The target was a DUF1799 domain-containing protein from Rhodobacterales.

Target sequence: MALEEADRSFGLWAENLPALEAFFAVSNQWRVSPVFGGPPLWLGLDYAACRAAWDSAGIVITPELWAGFQTVEAAAKDALNSR

Starting nanobody sequence: QVQLVETGGGLVQPGGSLRLSCTASGFYFIPPEMRWVRQAPGKGLEWLSGIEVLIDSTTYADSVKGRFTISRDNAKNTLYLQMNSLQPDDTAVYFCAARVLEFDLGSLSPELRDYWGQGTQVTVSS

Every structure and binding effect here, however plausible, was computed rather than measured.

## Design 1: Position 28

We begin in the binder's CDR1, with Y to L at position 28. The tyrosine had rested against target F24. The binder bearing leucine was predicted to underperform the starting sequence by a wide margin. No reliable pose emerged, so there were no new contacts to explain the loss, and the start remained the parent sequence.

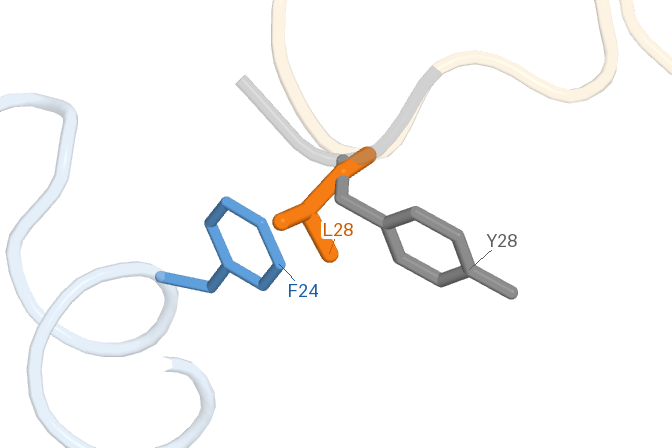
Y to L at position 28, laid onto the earlier pose, with the old side chain gray, the new one orange and target F24 blue. Here and below, any dashes link polar atoms that lie close in one sampled model; only those that persist from model to model count as bonds in the text.

## Design 2: Position 99

Next came R to E at position 99, in CDR3, where arginine had grazed target R83. Predicted affinity went up, and this became the parent sequence. Glutamate also only grazed R83, so the likely benefit was electrostatic: opposite charges attract even without close contact, whereas two arginines repel.

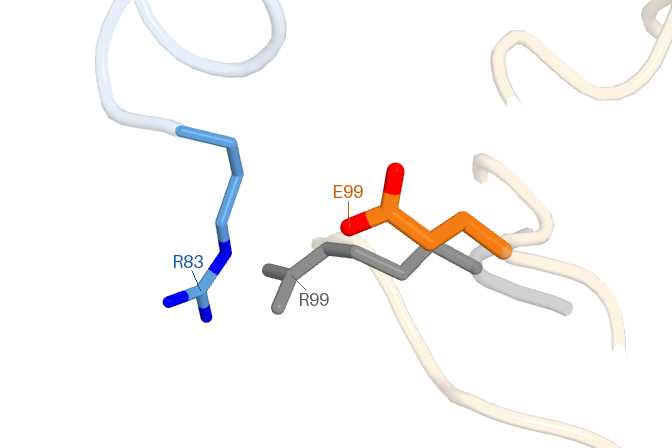
R to E at position 99, with target R83.

## Design 3: Position 110

P to A at position 110 replaced a proline lying against A75 and A79 on a target helix. Once alanine was introduced, the modelled interaction strengthened, and the substitution was kept. Alanine touched only A75, but binder F103 and L108 reached target A76 and T71, respectively. Removing the rigid ring may have let CDR3 settle along the helix.

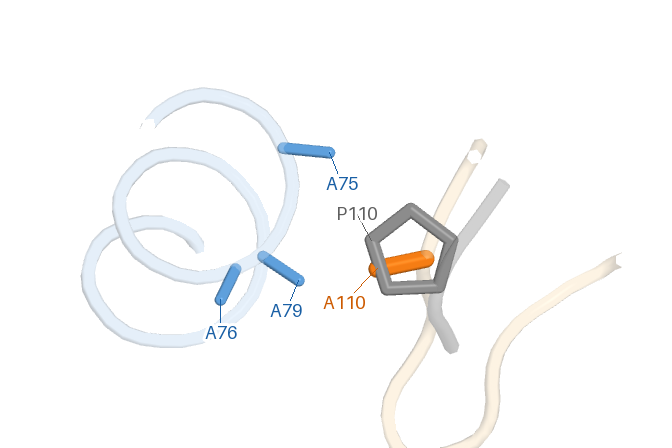
P to A at position 110, with target A75, A76 and A79.

## Design 4: Position 29

F to Y at position 29 added a hydroxyl to a ring nestled among target F23, S27, W30, W42 and L80. Predicted binding held, and the parent sequence stayed. Tyrosine left that largely nonpolar patch and merely brushed target F24. New contacts, including binder L54 with target W30 and binder I55 with target W42, may have compensated.

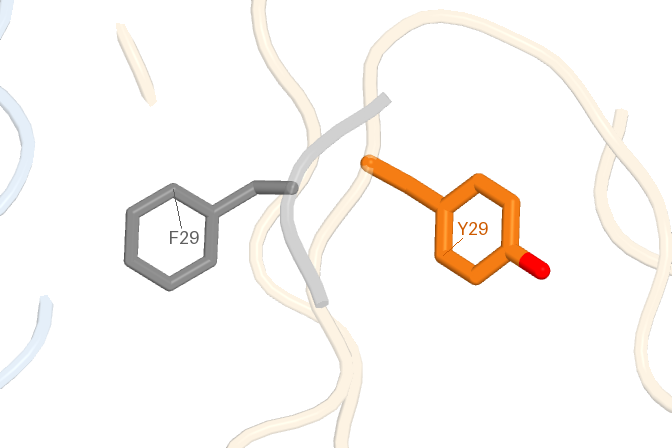
F to Y at position 29, with the old binder laid onto the new pose.

## Design 5: Position 33

E to Y at position 33 replaced a glutamate at the fringe of target R83. Computed affinity improved over the parent sequence, and tyrosine was carried forward. It too hardly reached R83. Meanwhile, binder F29 traded target W30, W42 and L80 for F24, and CDR2 picked up those tryptophans. This reshuffling offered no clear explanation for the gain.

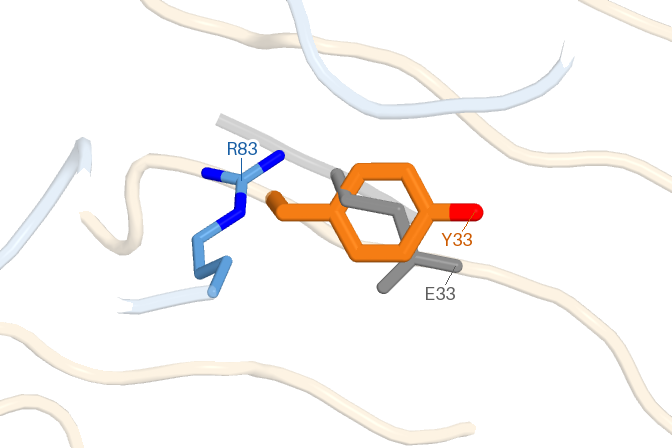
E to Y at position 33, with target R83.

## Design 6: Position 32

Now consider P to M at position 32, where proline had touched target L80. The predicted outcome was essentially no change, so proline stayed. The longer methionine also reached target W42, while binder I30 took over from F29 against target F23 and F24. Gains and losses within CDR1 perhaps cancelled.

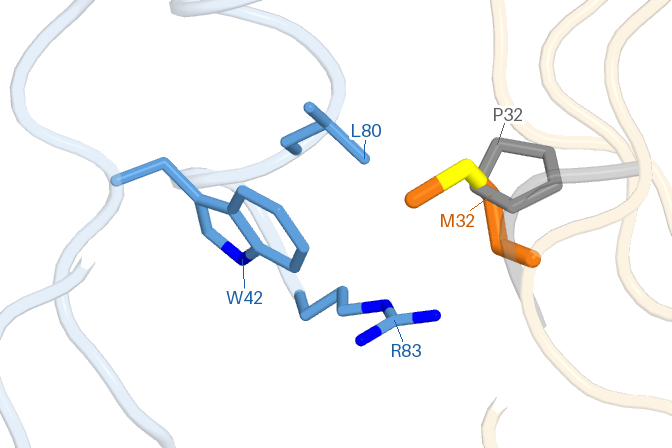
P to M at position 32, with target W42, L80 and R83.

## Design 7: Position 112

L to F at position 112 enlarged a side chain that met target A79 and R83. In the prediction, this binder fell far short of the parent sequence and was dropped. Phenylalanine kept those neighbours and added target L80, so the contacts alone did not explain the loss. Possibly the rigid ring fitted awkwardly against the helix.

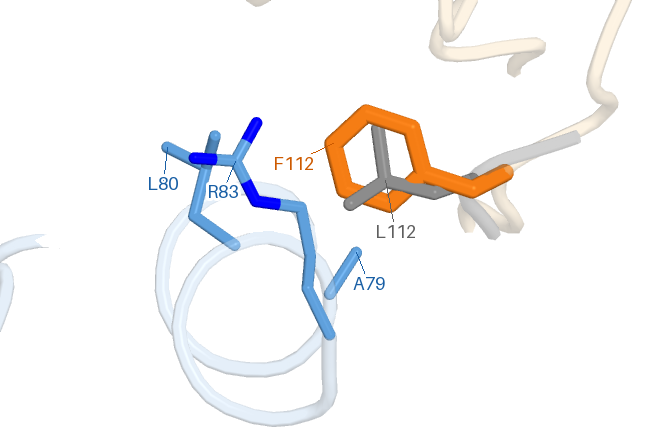
L to F at position 112, with target A79, L80 and R83.

## Design 8: Position 54

In CDR2, L to A at position 54 trimmed a side chain touching target S27, W30 and W42. Predicted affinity rose, giving a new parent sequence. Alanine sat against the target's strand residues V32 and W42, and binder F29 regained target W30, W42 and L80. The smaller residue probably left room for that ring to return.

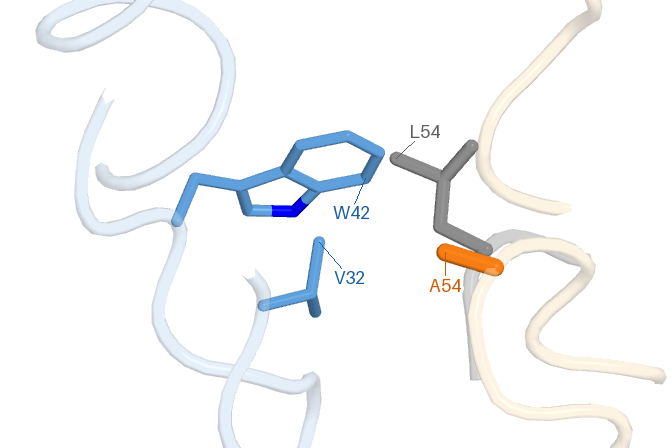
L to A at position 54, with target V32 and W42 and the old binder laid onto the new pose.

## Design 9: Position 103

F to K at position 103 replaced a ring surrounded by the target's helical residues L20, F23, F24, V72 and A76. With lysine in place, the modelled interaction weakened sharply, so phenylalanine stayed. Lysine retained only F24, and binder L105 lost its packing against target N16 and L17. A charged group presumably suited this hydrophobic surface poorly.

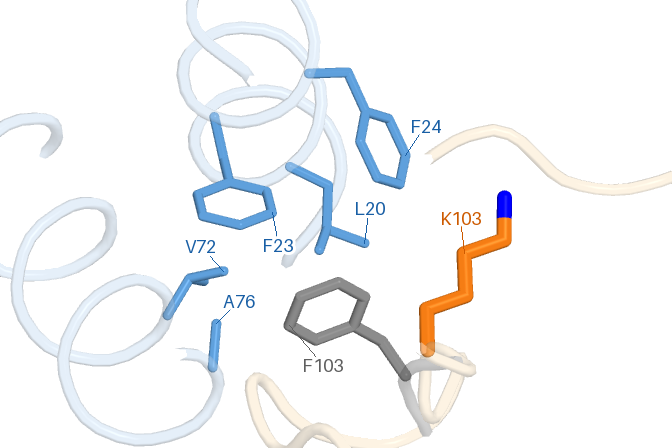
F to K at position 103, with target L20, F23, F24, V72 and A76.

## Design 10: Position 28

Y to L at position 28 came up again, now in the current parent sequence, where tyrosine still leaned on target F24. Predicted binding held, and tyrosine was retained. Leucine made the same contact. Given the large loss in design 1, tolerance here apparently depended on the rest of the binder.

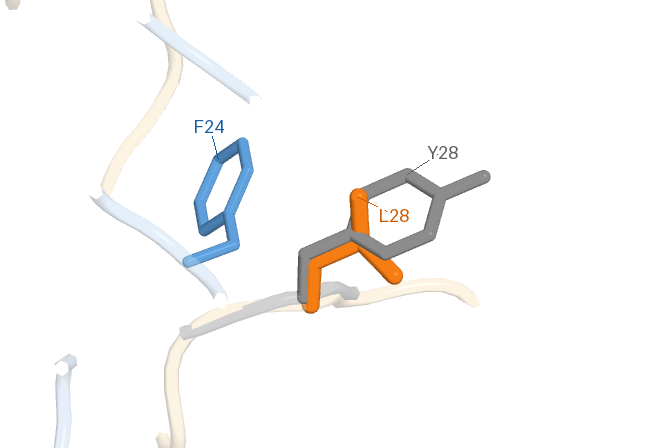
Y to L at position 28, with target F24.

## Design 11: Position 55

I to V at position 55 shortened a residue lying against the target's loop prolines P34 and P40. Computed affinity was retained, and the parent sequence stood. Valine kept both prolines and also met target V32, suggesting that either branched, nonpolar side chain could cover this surface.

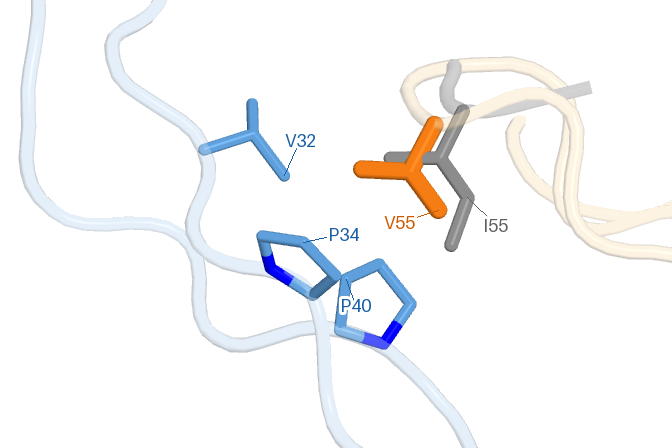
I to V at position 55, with target V32, P34 and P40.

## Design 12: Position 99

E to W at position 99 replaced a glutamate that by now formed a salt bridge with target R83. The predicted result was no real change, and glutamate stayed. Tryptophan lay against R83 without the bridge. Aromatic rings can interact favourably with arginine, which might explain why tryptophan matched glutamate when a positive residue had done worse.

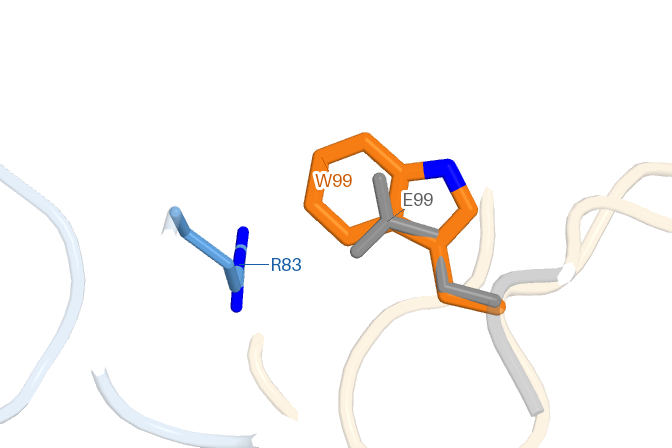
E to W at position 99, with target R83.

## Design 13: Position 52

E to M at position 52 replaced another glutamate bridged to target R83, this one also touching target P39 and P40. The binder bearing methionine was predicted to underperform the parent sequence badly and was set aside. Methionine touched target P40 and W42, but the salt bridge vanished, and binder F29 lost target W30, W42 and L80. The charge may have helped position the neighbouring loops.

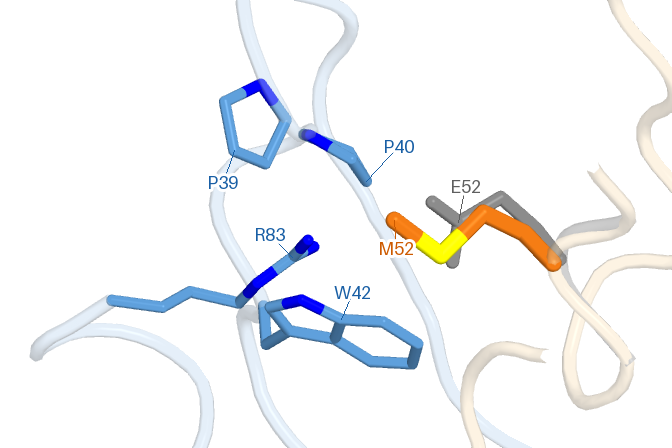
E to M at position 52, with target P39, P40, W42 and R83 and the old binder laid onto the new pose.

## Design 14: Position 106

G to A at position 106 added a methyl group where the backbone hydrogen-bonded to target N16. Predicted affinity stayed about the same, and glycine remained. The hydrogen bond survived, presumably because it needed no particular side chain.

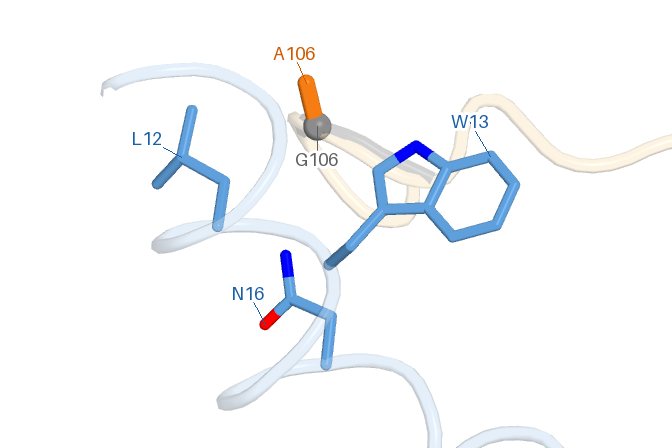
G to A at position 106, with target L12, W13 and N16.

## Design 15: Position 105

Next door came L to Y at position 105. Leucine had touched target W13, N16 and L17, with a backbone hydrogen bond to N16. Once tyrosine was introduced, the modelled interaction persisted at similar strength, and the parent sequence stayed. The ring covered target W13, L17 and L20 with the backbone bond intact, apparently doing much the same job.

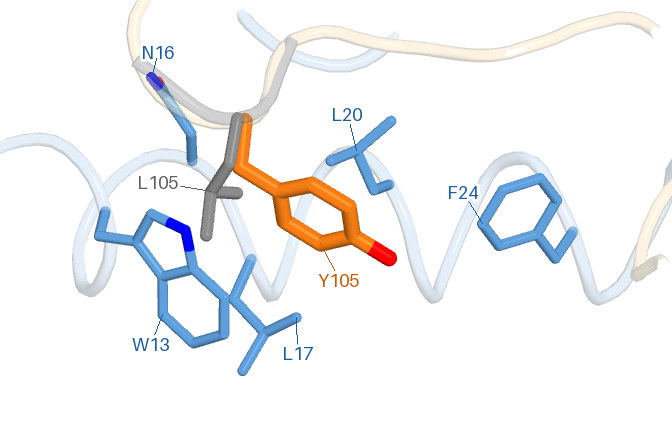
L to Y at position 105, with target W13, N16, L17, L20 and F24.

## Design 16: Position 101

L to W at position 101 replaced a leucine set against target F23 and A76. Predicted binding worsened, so leucine was kept. Tryptophan spread across target F24, A76, A79 and L80, while binder Y28 lost target F24 and binder F29 lost target F23 and S27. The extra bulk seemed to displace CDR1.

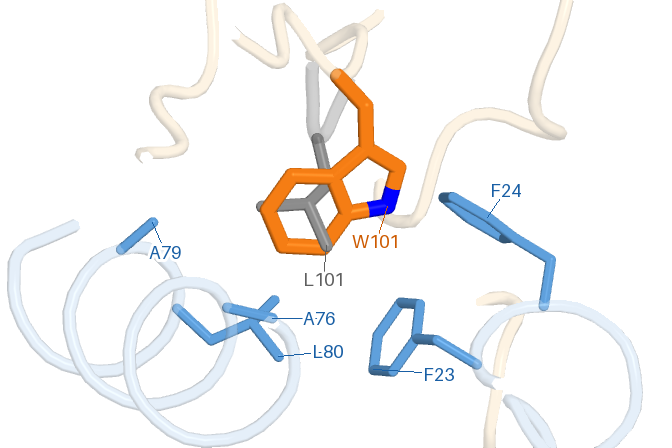
L to W at position 101, with target F23, F24, A76, A79 and L80.

## Design 17: Position 105

L to I at position 105 reshaped the side chain beside target W13, N16 and L17. Computed affinity matched that of the parent sequence, which was retained. Isoleucine touched target W13 and L20 and preserved the backbone bond to N16. As with tyrosine, that bond and some cover for W13 appeared sufficient.

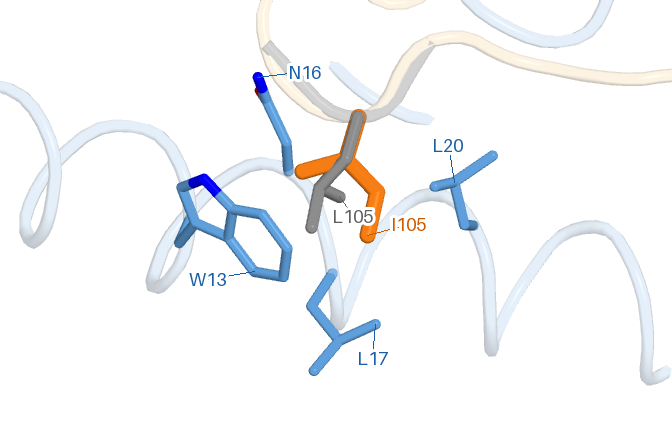
L to I at position 105, with target W13, N16, L17 and L20.

## Design 18: Position 52

E to Y at position 52 put a ring where glutamate had touched target P39 and P40 and paired with R83. The predicted outcome was a large loss, and glutamate stayed. Tyrosine kept both prolines but lost the salt bridge, and binder F29 slipped off target F23, W30 and W42. Together with methionine, this pointed to a need for the negative charge.

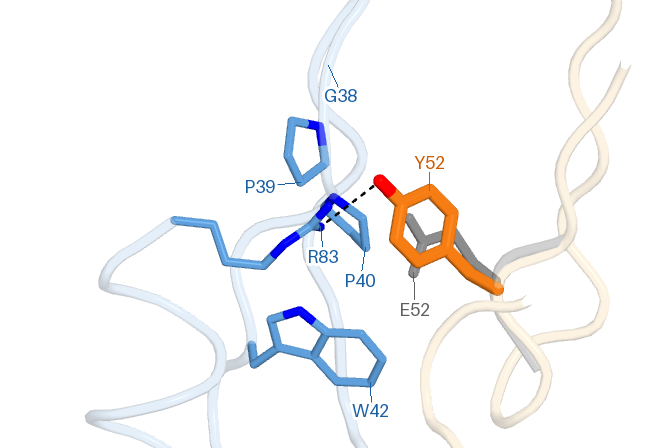
E to Y at position 52, with target P39, P40, W42 and R83 and the old binder laid onto the new pose.

## Design 19: Position 106

G to L at position 106 replaced the glycine whose backbone bonded to target N16. Predicted affinity was about level, and the parent sequence stood. Leucine kept the bond and reached target S9 and W13, contacts perhaps too peripheral to matter.

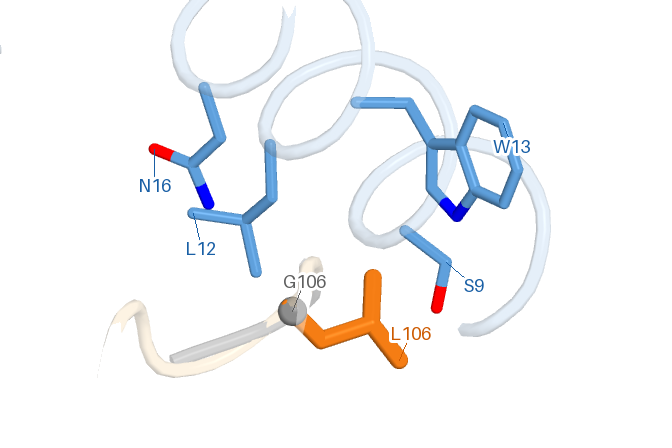
G to L at position 106, with target S9, L12, W13 and N16.

## What the predictions favoured

The best binder overall was design 8, predicted to bind far better than the start, with a confidently modelled interface. It carried E to Y at position 33, L to A at position 54, R to E at position 99 and P to A at position 110.

Final sequence: QVQLVETGGGLVQPGGSLRLSCTASGFYFIPPYMRWVRQAPGKGLEWLSGIEVAIDSTTYADSVKGRFTISRDNAKNTLYLQMNSLQPDDTAVYFCAAEVLEFDLGSLSAELRDYWGQGTQVTVSS

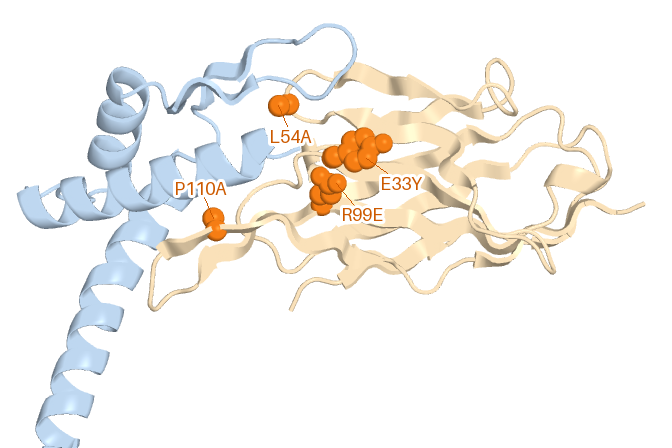
The final complex, with the target pale blue, the binder pale orange and side chains that differ from the start as orange spheres.

So what did this target want? The predictions favoured well-fitted hydrophobic side chains, with binder F103 on the target's helices and binder F29 beside target W30 and W42, although tyrosine at position 29 was tolerated. Around target R83, they favoured glutamate at binder position 52, glutamate or tryptophan at 99, and tyrosine at 33. Small alanines were preferred at 54 and 110.

There was more freedom at binder positions 32 and 55, and at 105 and 106, where every variant kept its backbone bond to target N16. Tyrosine was the safer choice at binder position 28. The predictions argued against lysine at 103, arginine at 99, an uncharged residue at 52, and aromatic bulk in place of leucine at 101 or 112, even when that bulk touched more of the target.